# Nanobody variants against a bacterial XRE-family transcriptional regulator

Target, the XRE-family regulator: MDTRARIAWNLRQLRSTLGVTQENLAVDANIDRTVVSDLERGRHNASIDLLDRLATALAVDIAVLFAEPDPTDPRPTPLRPGRKATK

Starting nanobody (VHH): ELQLVESGGGLVQAGGSLTVSCAASGDTSRIIAMGWSRQAPGKERELVAEIRPFSPPIYADTVKGRFTISRDNAKNTLYLQMNSLKPEDTAMYYCAARLIGFGAGYLHWGQGTQVTVSG

Predicted starting complex, target first:
């Protein structure tokens, strides 16, 4: 998995887990929502500064965006309004 | 909409321990991180601790090794365990939530709980 695919996967996983929409992330990262979408498709050449803004917006260390995906992790699901409680 | 309610403050002797808590209720869907700040009389508000997703907590140097932040996601409650308390820890302690989608750095604050360390 190349770096763009890795970041795309990690970004989708983080948003799904945290219950964050692409629009909400885009507002706080001060970018267009289409840039978030393109990042998650592996179609955007992200600058270091852009990745820093994304990590800051998600309140994670930037290293989390570069983490090696665990192949046993479930695929990210599309984000739904609000998080559902789990038991 | 989002409400943060701090509790557990009080008077404690130097060297003692105290736990303060923050219950989050209402629209918690946009909370991305939570933390504690404090303000002593005549001083600026300072960050004490922040708990972040998938990353280690951040602590102010003045409290490292003495304070522990934790969160019970099932109860939507944030805790600050304060050990080896000093008179310098006397302050109003505020719970804060970083909300996503309101612009970078937006914080929602509780009303605070007073911690007073005597001795």

Residues are numbered sequentially along each chain, not by an antibody scheme. All structures and effects on binding are computed with a model rather than measured.

The site combines helices and loops. Target Leu14, Leu18, Val20, Leu58, Ala59, Val60 and Val64 supply nonpolar surface, and Asp28 and Asp61 supply negative charge. In the starting nanobody, Ile32 of CDR1 and Arg52, Pro53 and Phe54 of CDR2 cover the area around target Leu18 and Ala59, while Ser55 hydrogen-bonds to the backbone of target Asp61. In CDR3, Arg98 bonds to the backbone of target Thr56, Ile100 lies against target Val20 and its neighbours, and the backbone of residues 101 to 103 bonds to target Asp28.

Each design is compared with the parent sequence, meaning the best one up to that point.

## The Leu18 patch and the Asp28 edge of the target

Phe54Ile, in CDR2, is predicted to impair binding severely. The phenylalanine rests against target Leu14, Thr17, Leu18 and Val64, whereas the isoleucine variant cannot be placed reliably on the target. In this version of the loop, the shorter, branched side chain may be unable to cover the surface that the ring spans.

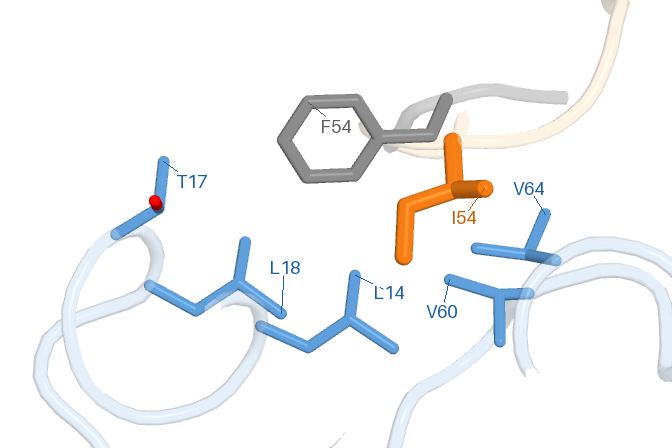
Phe54Ile, overlaid on the parent pose near target Leu14, Thr17, Leu18 and Val64, with the old side chain gray, the new one orange and target residues blue. Throughout, dashed lines are the polar contacts of just the one model drawn; a bond that most other predictions lack is treated as absent in the text.

Gly103Arg, in CDR3, comes out behind in the prediction. The glycine backbone hydrogen-bonds to target Asp28, and with arginine the binding mode becomes uncertain. A positive charge might seem suited to an aspartate, but the existing contact uses the main chain, which a long side chain may displace.

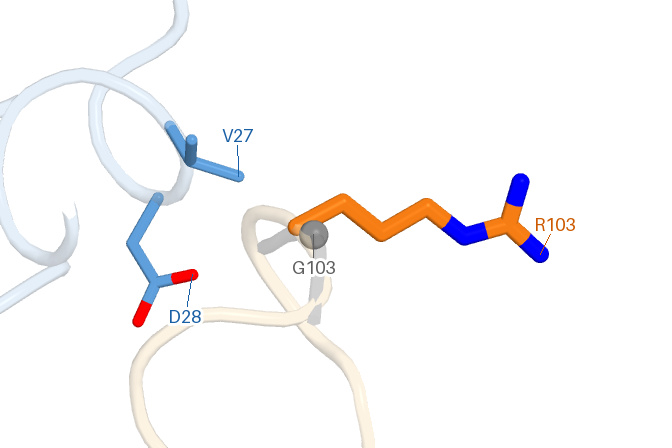
Gly103Arg beside target Val27 and Asp28.

Together, Ile32Leu in CDR1 and Phe102Gln in CDR3 are expected to help. Leucine keeps the packing against target Leu18, Leu58 and Ala59, and glutamine keeps the backbone bond to target Asp28, which needs no aromatic ring. Binder Ala104 gains a main-chain bond with that aspartate, and Arg98 reaches target Ala59. Binder Phe54 exchanges target Val64 for Val60, while binder Ile100 loses target Leu25 and Asp28. Neither replacement can be credited alone, and both enter the parent sequence.

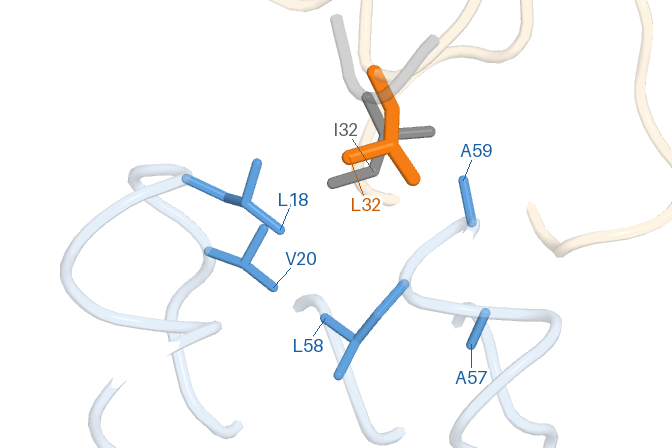
Ile32Leu among target Leu18, Val20, Ala57, Leu58 and Ala59.

## The target surface from Asp28 to Ala59

The CDR3 replacement Gly101Ser is expected to hurt greatly. Gly101 makes a backbone bond to target Asp28, and no dependable complex is modelled with serine. Since even this small side chain is poorly tolerated, the loop may need the close approach or unusual backbone angles that glycine allows.

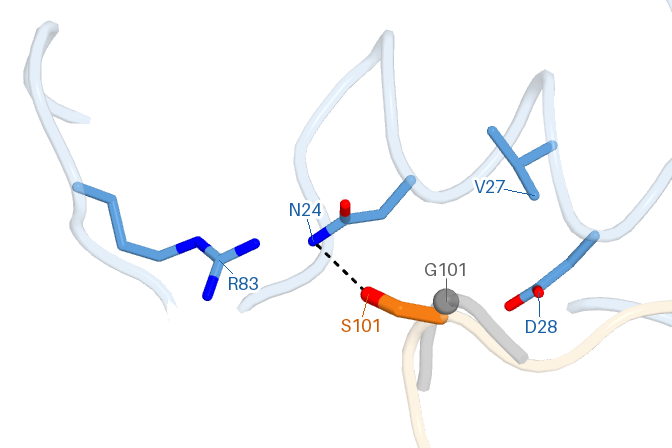
Gly101Ser with target Asn24, Val27, Asp28 and Arg83.

With Arg98Trp, earlier in CDR3, the design comes out far behind in the prediction. Arginine bonds to the backbone of target Thr56 and leans on target Ala59, but the tryptophan design has no well-defined placement. A rigid indole probably cannot stand in for a flexible chain tipped with hydrogen-bond donors.

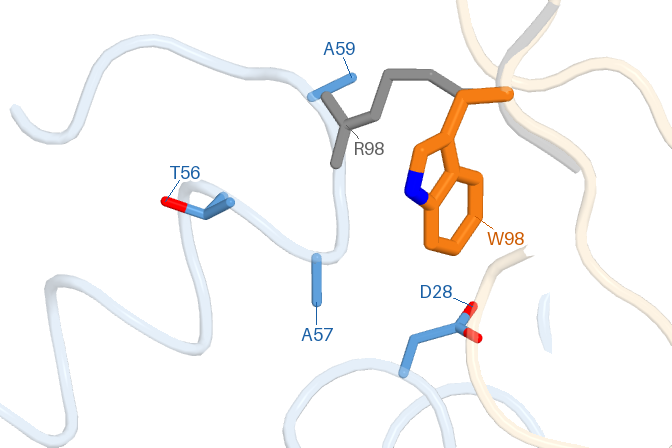
Arg98Trp, superposed on the parent pose, with target Asp28, Thr56, Ala57 and Ala59.

Arg52Tyr, in CDR2, is predicted to impair binding markedly. Tyrosine still touches target Ala59, as arginine does. However, binder Pro53 and Arg98 both lose that alanine, and binder Phe54 loses target Val60. The ring seems to keep its own contact at the expense of the surrounding fit.

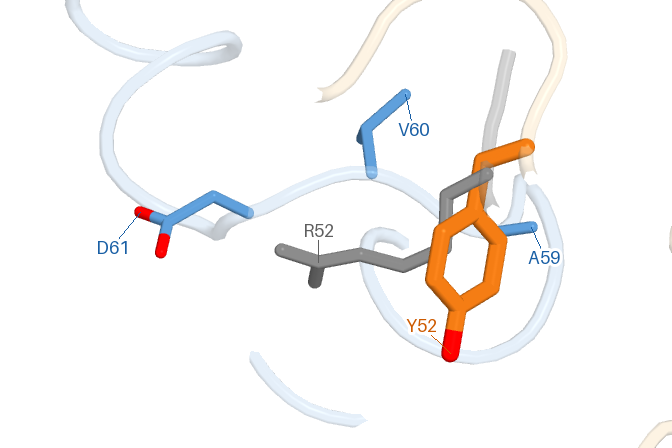
Arg52Tyr next to target Ala59, Val60 and Asp61.

In CDR3, Gly103Asn is expected to hurt substantially. Asparagine retains the backbone bond to target Asp28, and the only contact lost is between binder Arg98 and target Ala59. These contacts do not account for so large an effect.

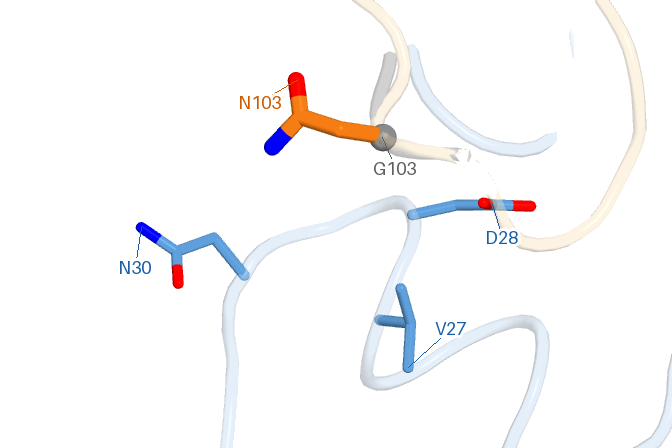
Gly103Asn near target Val27, Asp28 and Asn30.

The Gly103Lys design falls far behind the parent sequence in the prediction. Where glycine bonds to target Asp28 through its backbone, lysine leaves the docking unresolved. As with arginine, a complementary charge apparently fails to make up for the loss of glycine.

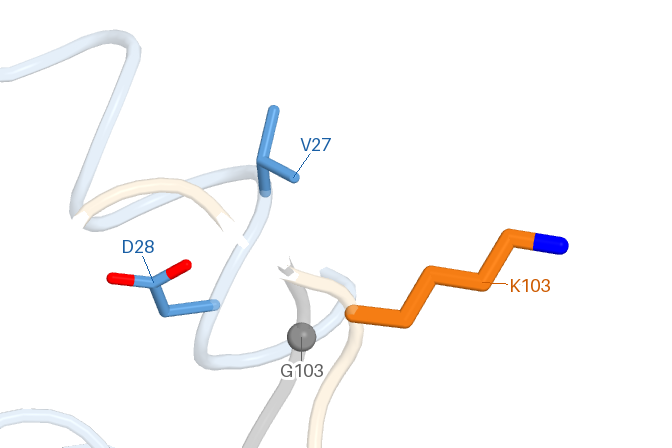
Gly103Lys beside target Val27 and Asp28.

## CDR2 between target Leu18 and Asp61

Pro53Arg is predicted to improve binding. Proline touches target Leu18 and Ala59, and arginine keeps only Leu18, so the new contacts arise elsewhere. Binder Arg52 forms a salt bridge with target Asp61, Ser55 meets target Val60, and Arg98 adds a bond to the backbone of target Ala57 while leaving Ala59. Binder Phe54 gives up target Leu14 and Val60. Removing the constraint of proline may let CDR2 settle into better polar pairings. Arg53 joins the parent sequence.

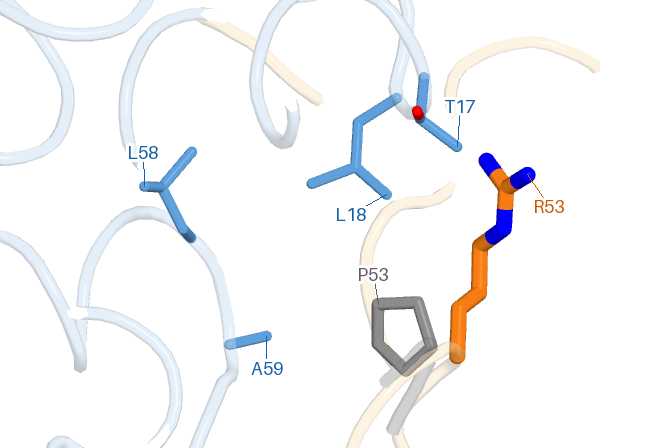
Pro53Arg with target Thr17, Leu18, Leu58 and Ala59.

Two residues along, Ser55Arg is expected to hurt badly. Serine sits against target Val60 and bonds to the backbone of target Asp61, whereas the arginine design yields no trustworthy arrangement. A short hydroxyl side chain works close to the target's main chain, where arginine probably lacks room.

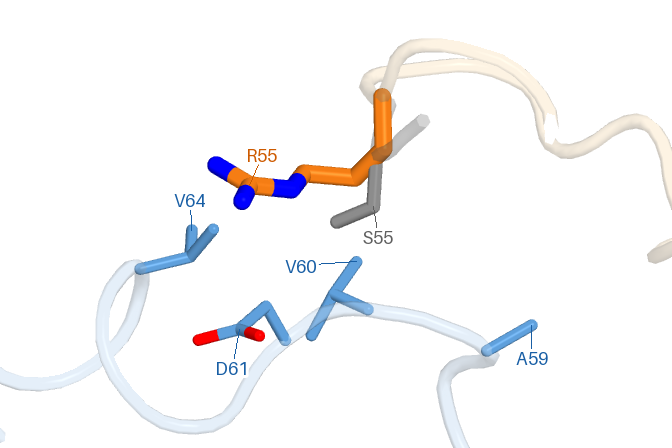
Ser55Arg near target Ala59, Val60, Asp61 and Val64.

Combining Arg52Ser with Ser55His puts the design far behind in the prediction. The pair removes both the arginine that forms a salt bridge with target Asp61 and the serine that bonds to its backbone. The resulting complex is too uncertain to interpret, and the cost cannot be divided between the replacements.

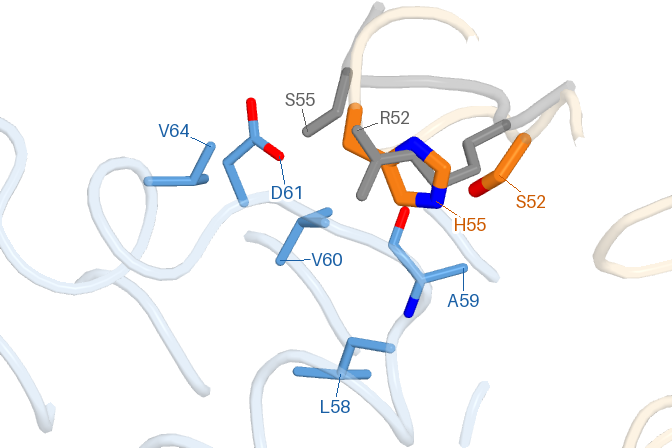
Arg52Ser and Ser55His, overlaid on the parent pose, with target Leu58, Ala59, Val60, Asp61 and Val64.

Phe54Ile, now made in a parent sequence carrying Leu32, Arg53 and Gln102, comes out ahead in the prediction and is carried forward. Here phenylalanine touches only target Thr17 and Leu18. Isoleucine packs against target Leu18 and Val60, and binder Arg53 gains a bond to the backbone of target Leu18. The same replacement is strongly disfavored in the starting nanobody, so its value depends on context. Plausibly, the ring has less to offer once the loop carries Arg53, and a compact side chain fits better.

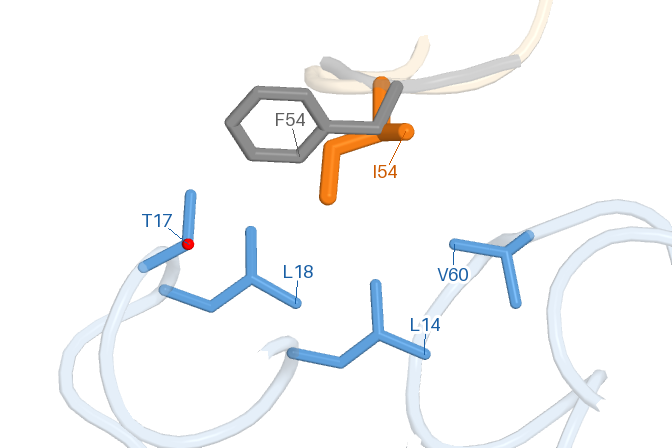
Phe54Ile among target Leu14, Thr17, Leu18 and Val60.

## The CDR3 backbone and the nonpolar contacts

Gly103Glu is predicted to impair binding strongly. The backbone bond to target Asp28 disappears, glutamate only grazes target Val27, and binder Arg98 loses its bond to target Ala57. Repulsion from the aspartate may contribute, but neutral and positive replacements also fare poorly, which suggests a need for glycine itself.

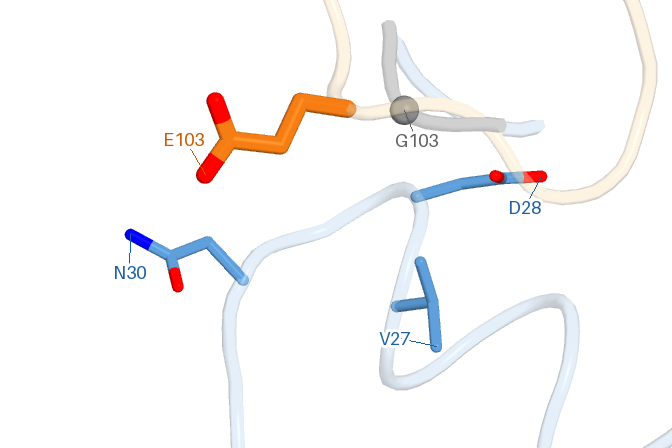
Gly103Glu near target Val27, Asp28 and Asn30.

Ile54Val, in CDR2, comes out about level in the prediction. Valine preserves the packing against target Leu18 and Val60 and also touches target Leu14. Both side chains are nonpolar and branch close to the backbone, which may explain their similar fit. The parent sequence keeps Ile54.

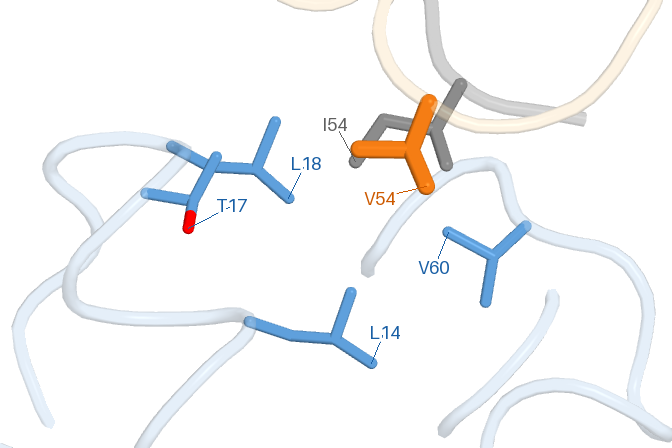
Ile54Val with target Leu14, Thr17, Leu18 and Val60.

Pairing Ile54Val with Gln102Pro is expected to hurt severely, and no reliable binding geometry emerges. Because valine alone changes little, proline is the likely cause. Binder Gln102 bonds to target Asp28 through its backbone, and proline both lacks an amide hydrogen to donate and restricts the shape of the loop.

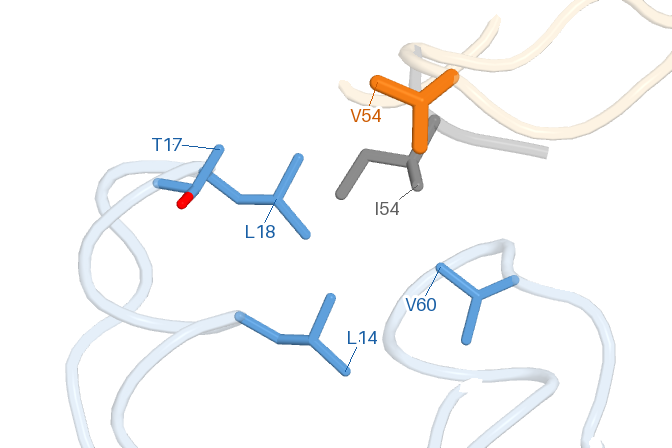
Ile54Val in the double variant, superposed on the parent pose, with target Leu14, Thr17, Leu18 and Val60.

A design carrying Leu32Phe and Gly103Leu comes out far behind in the prediction. In the parent sequence, Leu32 fits against target Leu18, Leu58 and Ala59, and Gly103 bonds to target Asp28. With both enlarged, the position of the nanobody is poorly determined. The other results at position 103 suggest that losing glycine could suffice, so the effect of Phe32 remains unknown.

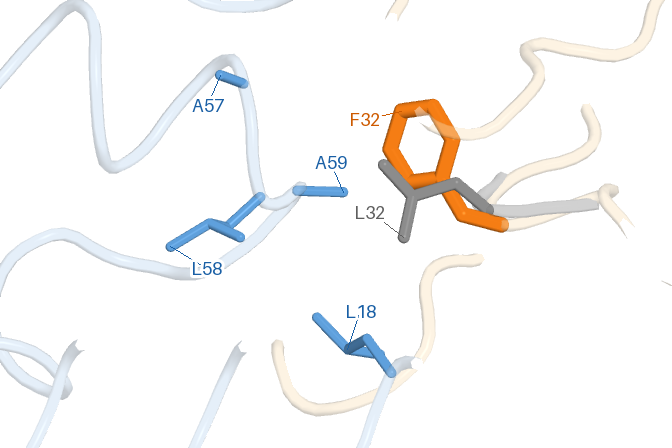
Leu32Phe, overlaid on the parent pose, with target Leu18, Ala57, Leu58 and Ala59.

Ile100Glu, in CDR3, is predicted to impair binding greatly. Glutamate keeps the contacts with target Val20 and Asn24 and even adds a hydrogen bond to the latter, but binder Leu32 loses target Leu18, Leu58 and Ala59. The new bond probably cannot repay that lost packing or the cost of placing a carboxylate against nonpolar surface near target Asp28.

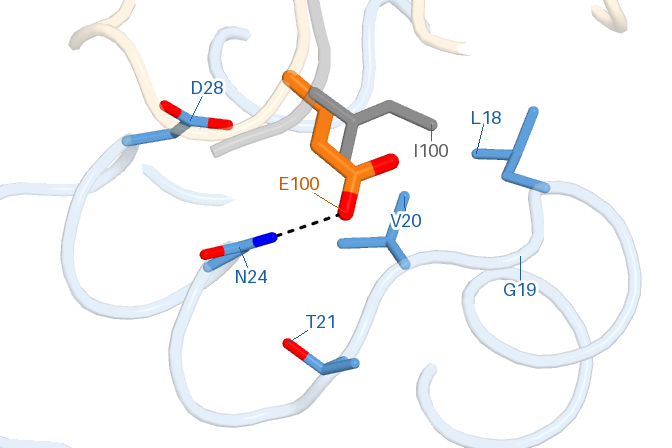
Ile100Glu with target Leu18, Val20, Asn24 and Asp28.

## The target loop from Ala59 to Asp61

In CDR2, Arg52Asn is expected to hurt substantially. Asparagine stays against target Ala59 and bonds to its backbone, but the short, neutral side chain cannot keep the salt bridge with target Asp61. Binder Ser55 also loses its packing against target Val60 and Asp61. Binder Ala104 regains a main-chain bond with target Asp28, absent from the current parent sequence, yet the losses appear to outweigh these gains.

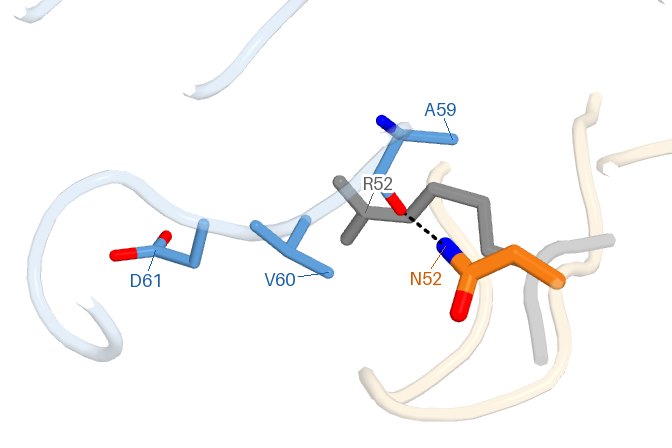
Arg52Asn beside target Ala59, Val60 and Asp61.

Ser55Tyr leaves the design far behind in the prediction. Tyrosine lies against target Asp61 and Val64, without serine's contact with target Val60 or its bond to the Asp61 backbone. Binder Arg52 loses its salt bridge and Arg53 its bond to the backbone of target Thr17, although binder Ala104 again bonds to target Asp28. The bulky ring probably pushes CDR2 out of alignment.

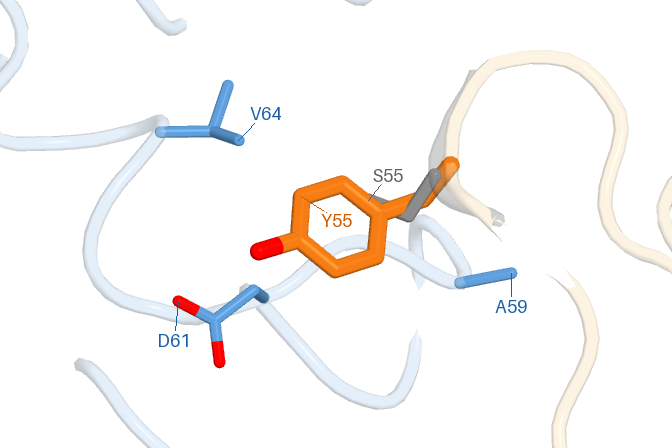
Ser55Tyr, with the parent nanobody overlaid on the new pose, near target Ala59, Asp61 and Val64.

## The whole interface

The best design carries Ile32Leu, Pro53Arg, Phe54Ile and Phe102Gln. It comes out far ahead of the starting nanobody in the prediction, and its interface is modelled with confidence.

Its sequence: ELQLVESGGGLVQAGGSLTVSCAASGDTSRILAMGWSRQAPGKERELVAEIRRISPPIYADTVKGRFTISRDNAKNTLYLQMNSLKPEDTAMYYCAARLIGQGAGYLHWGQGTQVTVSG

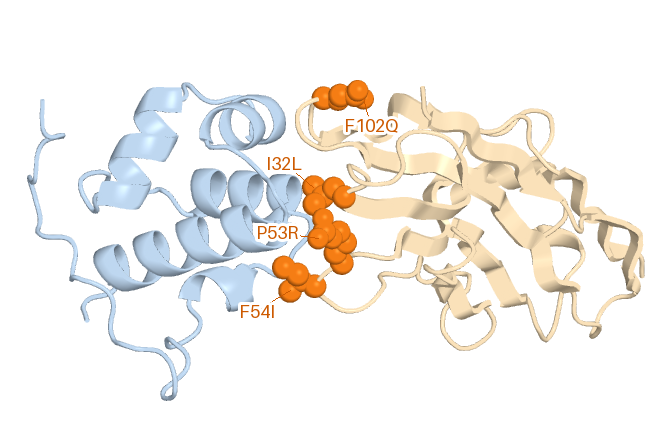
The final complex, with the target pale blue, the nanobody pale orange and the side chains that differ from the start as orange spheres.

The predictions favor aliphatic side chains against the target's nonpolar surface: Leu32 on target Leu18, Leu58 and Ala59, isoleucine or valine at position 54 on target Leu18 and Val60, and Ile100 on target Val20 and Asn24. The preference at position 54 appears only with the other retained replacements in place.

Around this packing, they favor polar side chains that reach the target's backbone. Binder Arg53 bonds to target Thr17 and Leu18, the small Ser55 to target Asp61, and Arg98 to target Thr56 and Ala57. Binder Arg52 supplies the positive charge for target Asp61. Target Asp28 is instead held by the main chain of CDR3, with glycine preferred at positions 101 and 103 and glutamine accepted at 102.

The changes to avoid, as modelled, are replacing either glycine, shortening Arg52, or introducing an aromatic ring at 52 or 98, a bulky residue at 55, a negative charge at 100 or, most likely, proline at 102.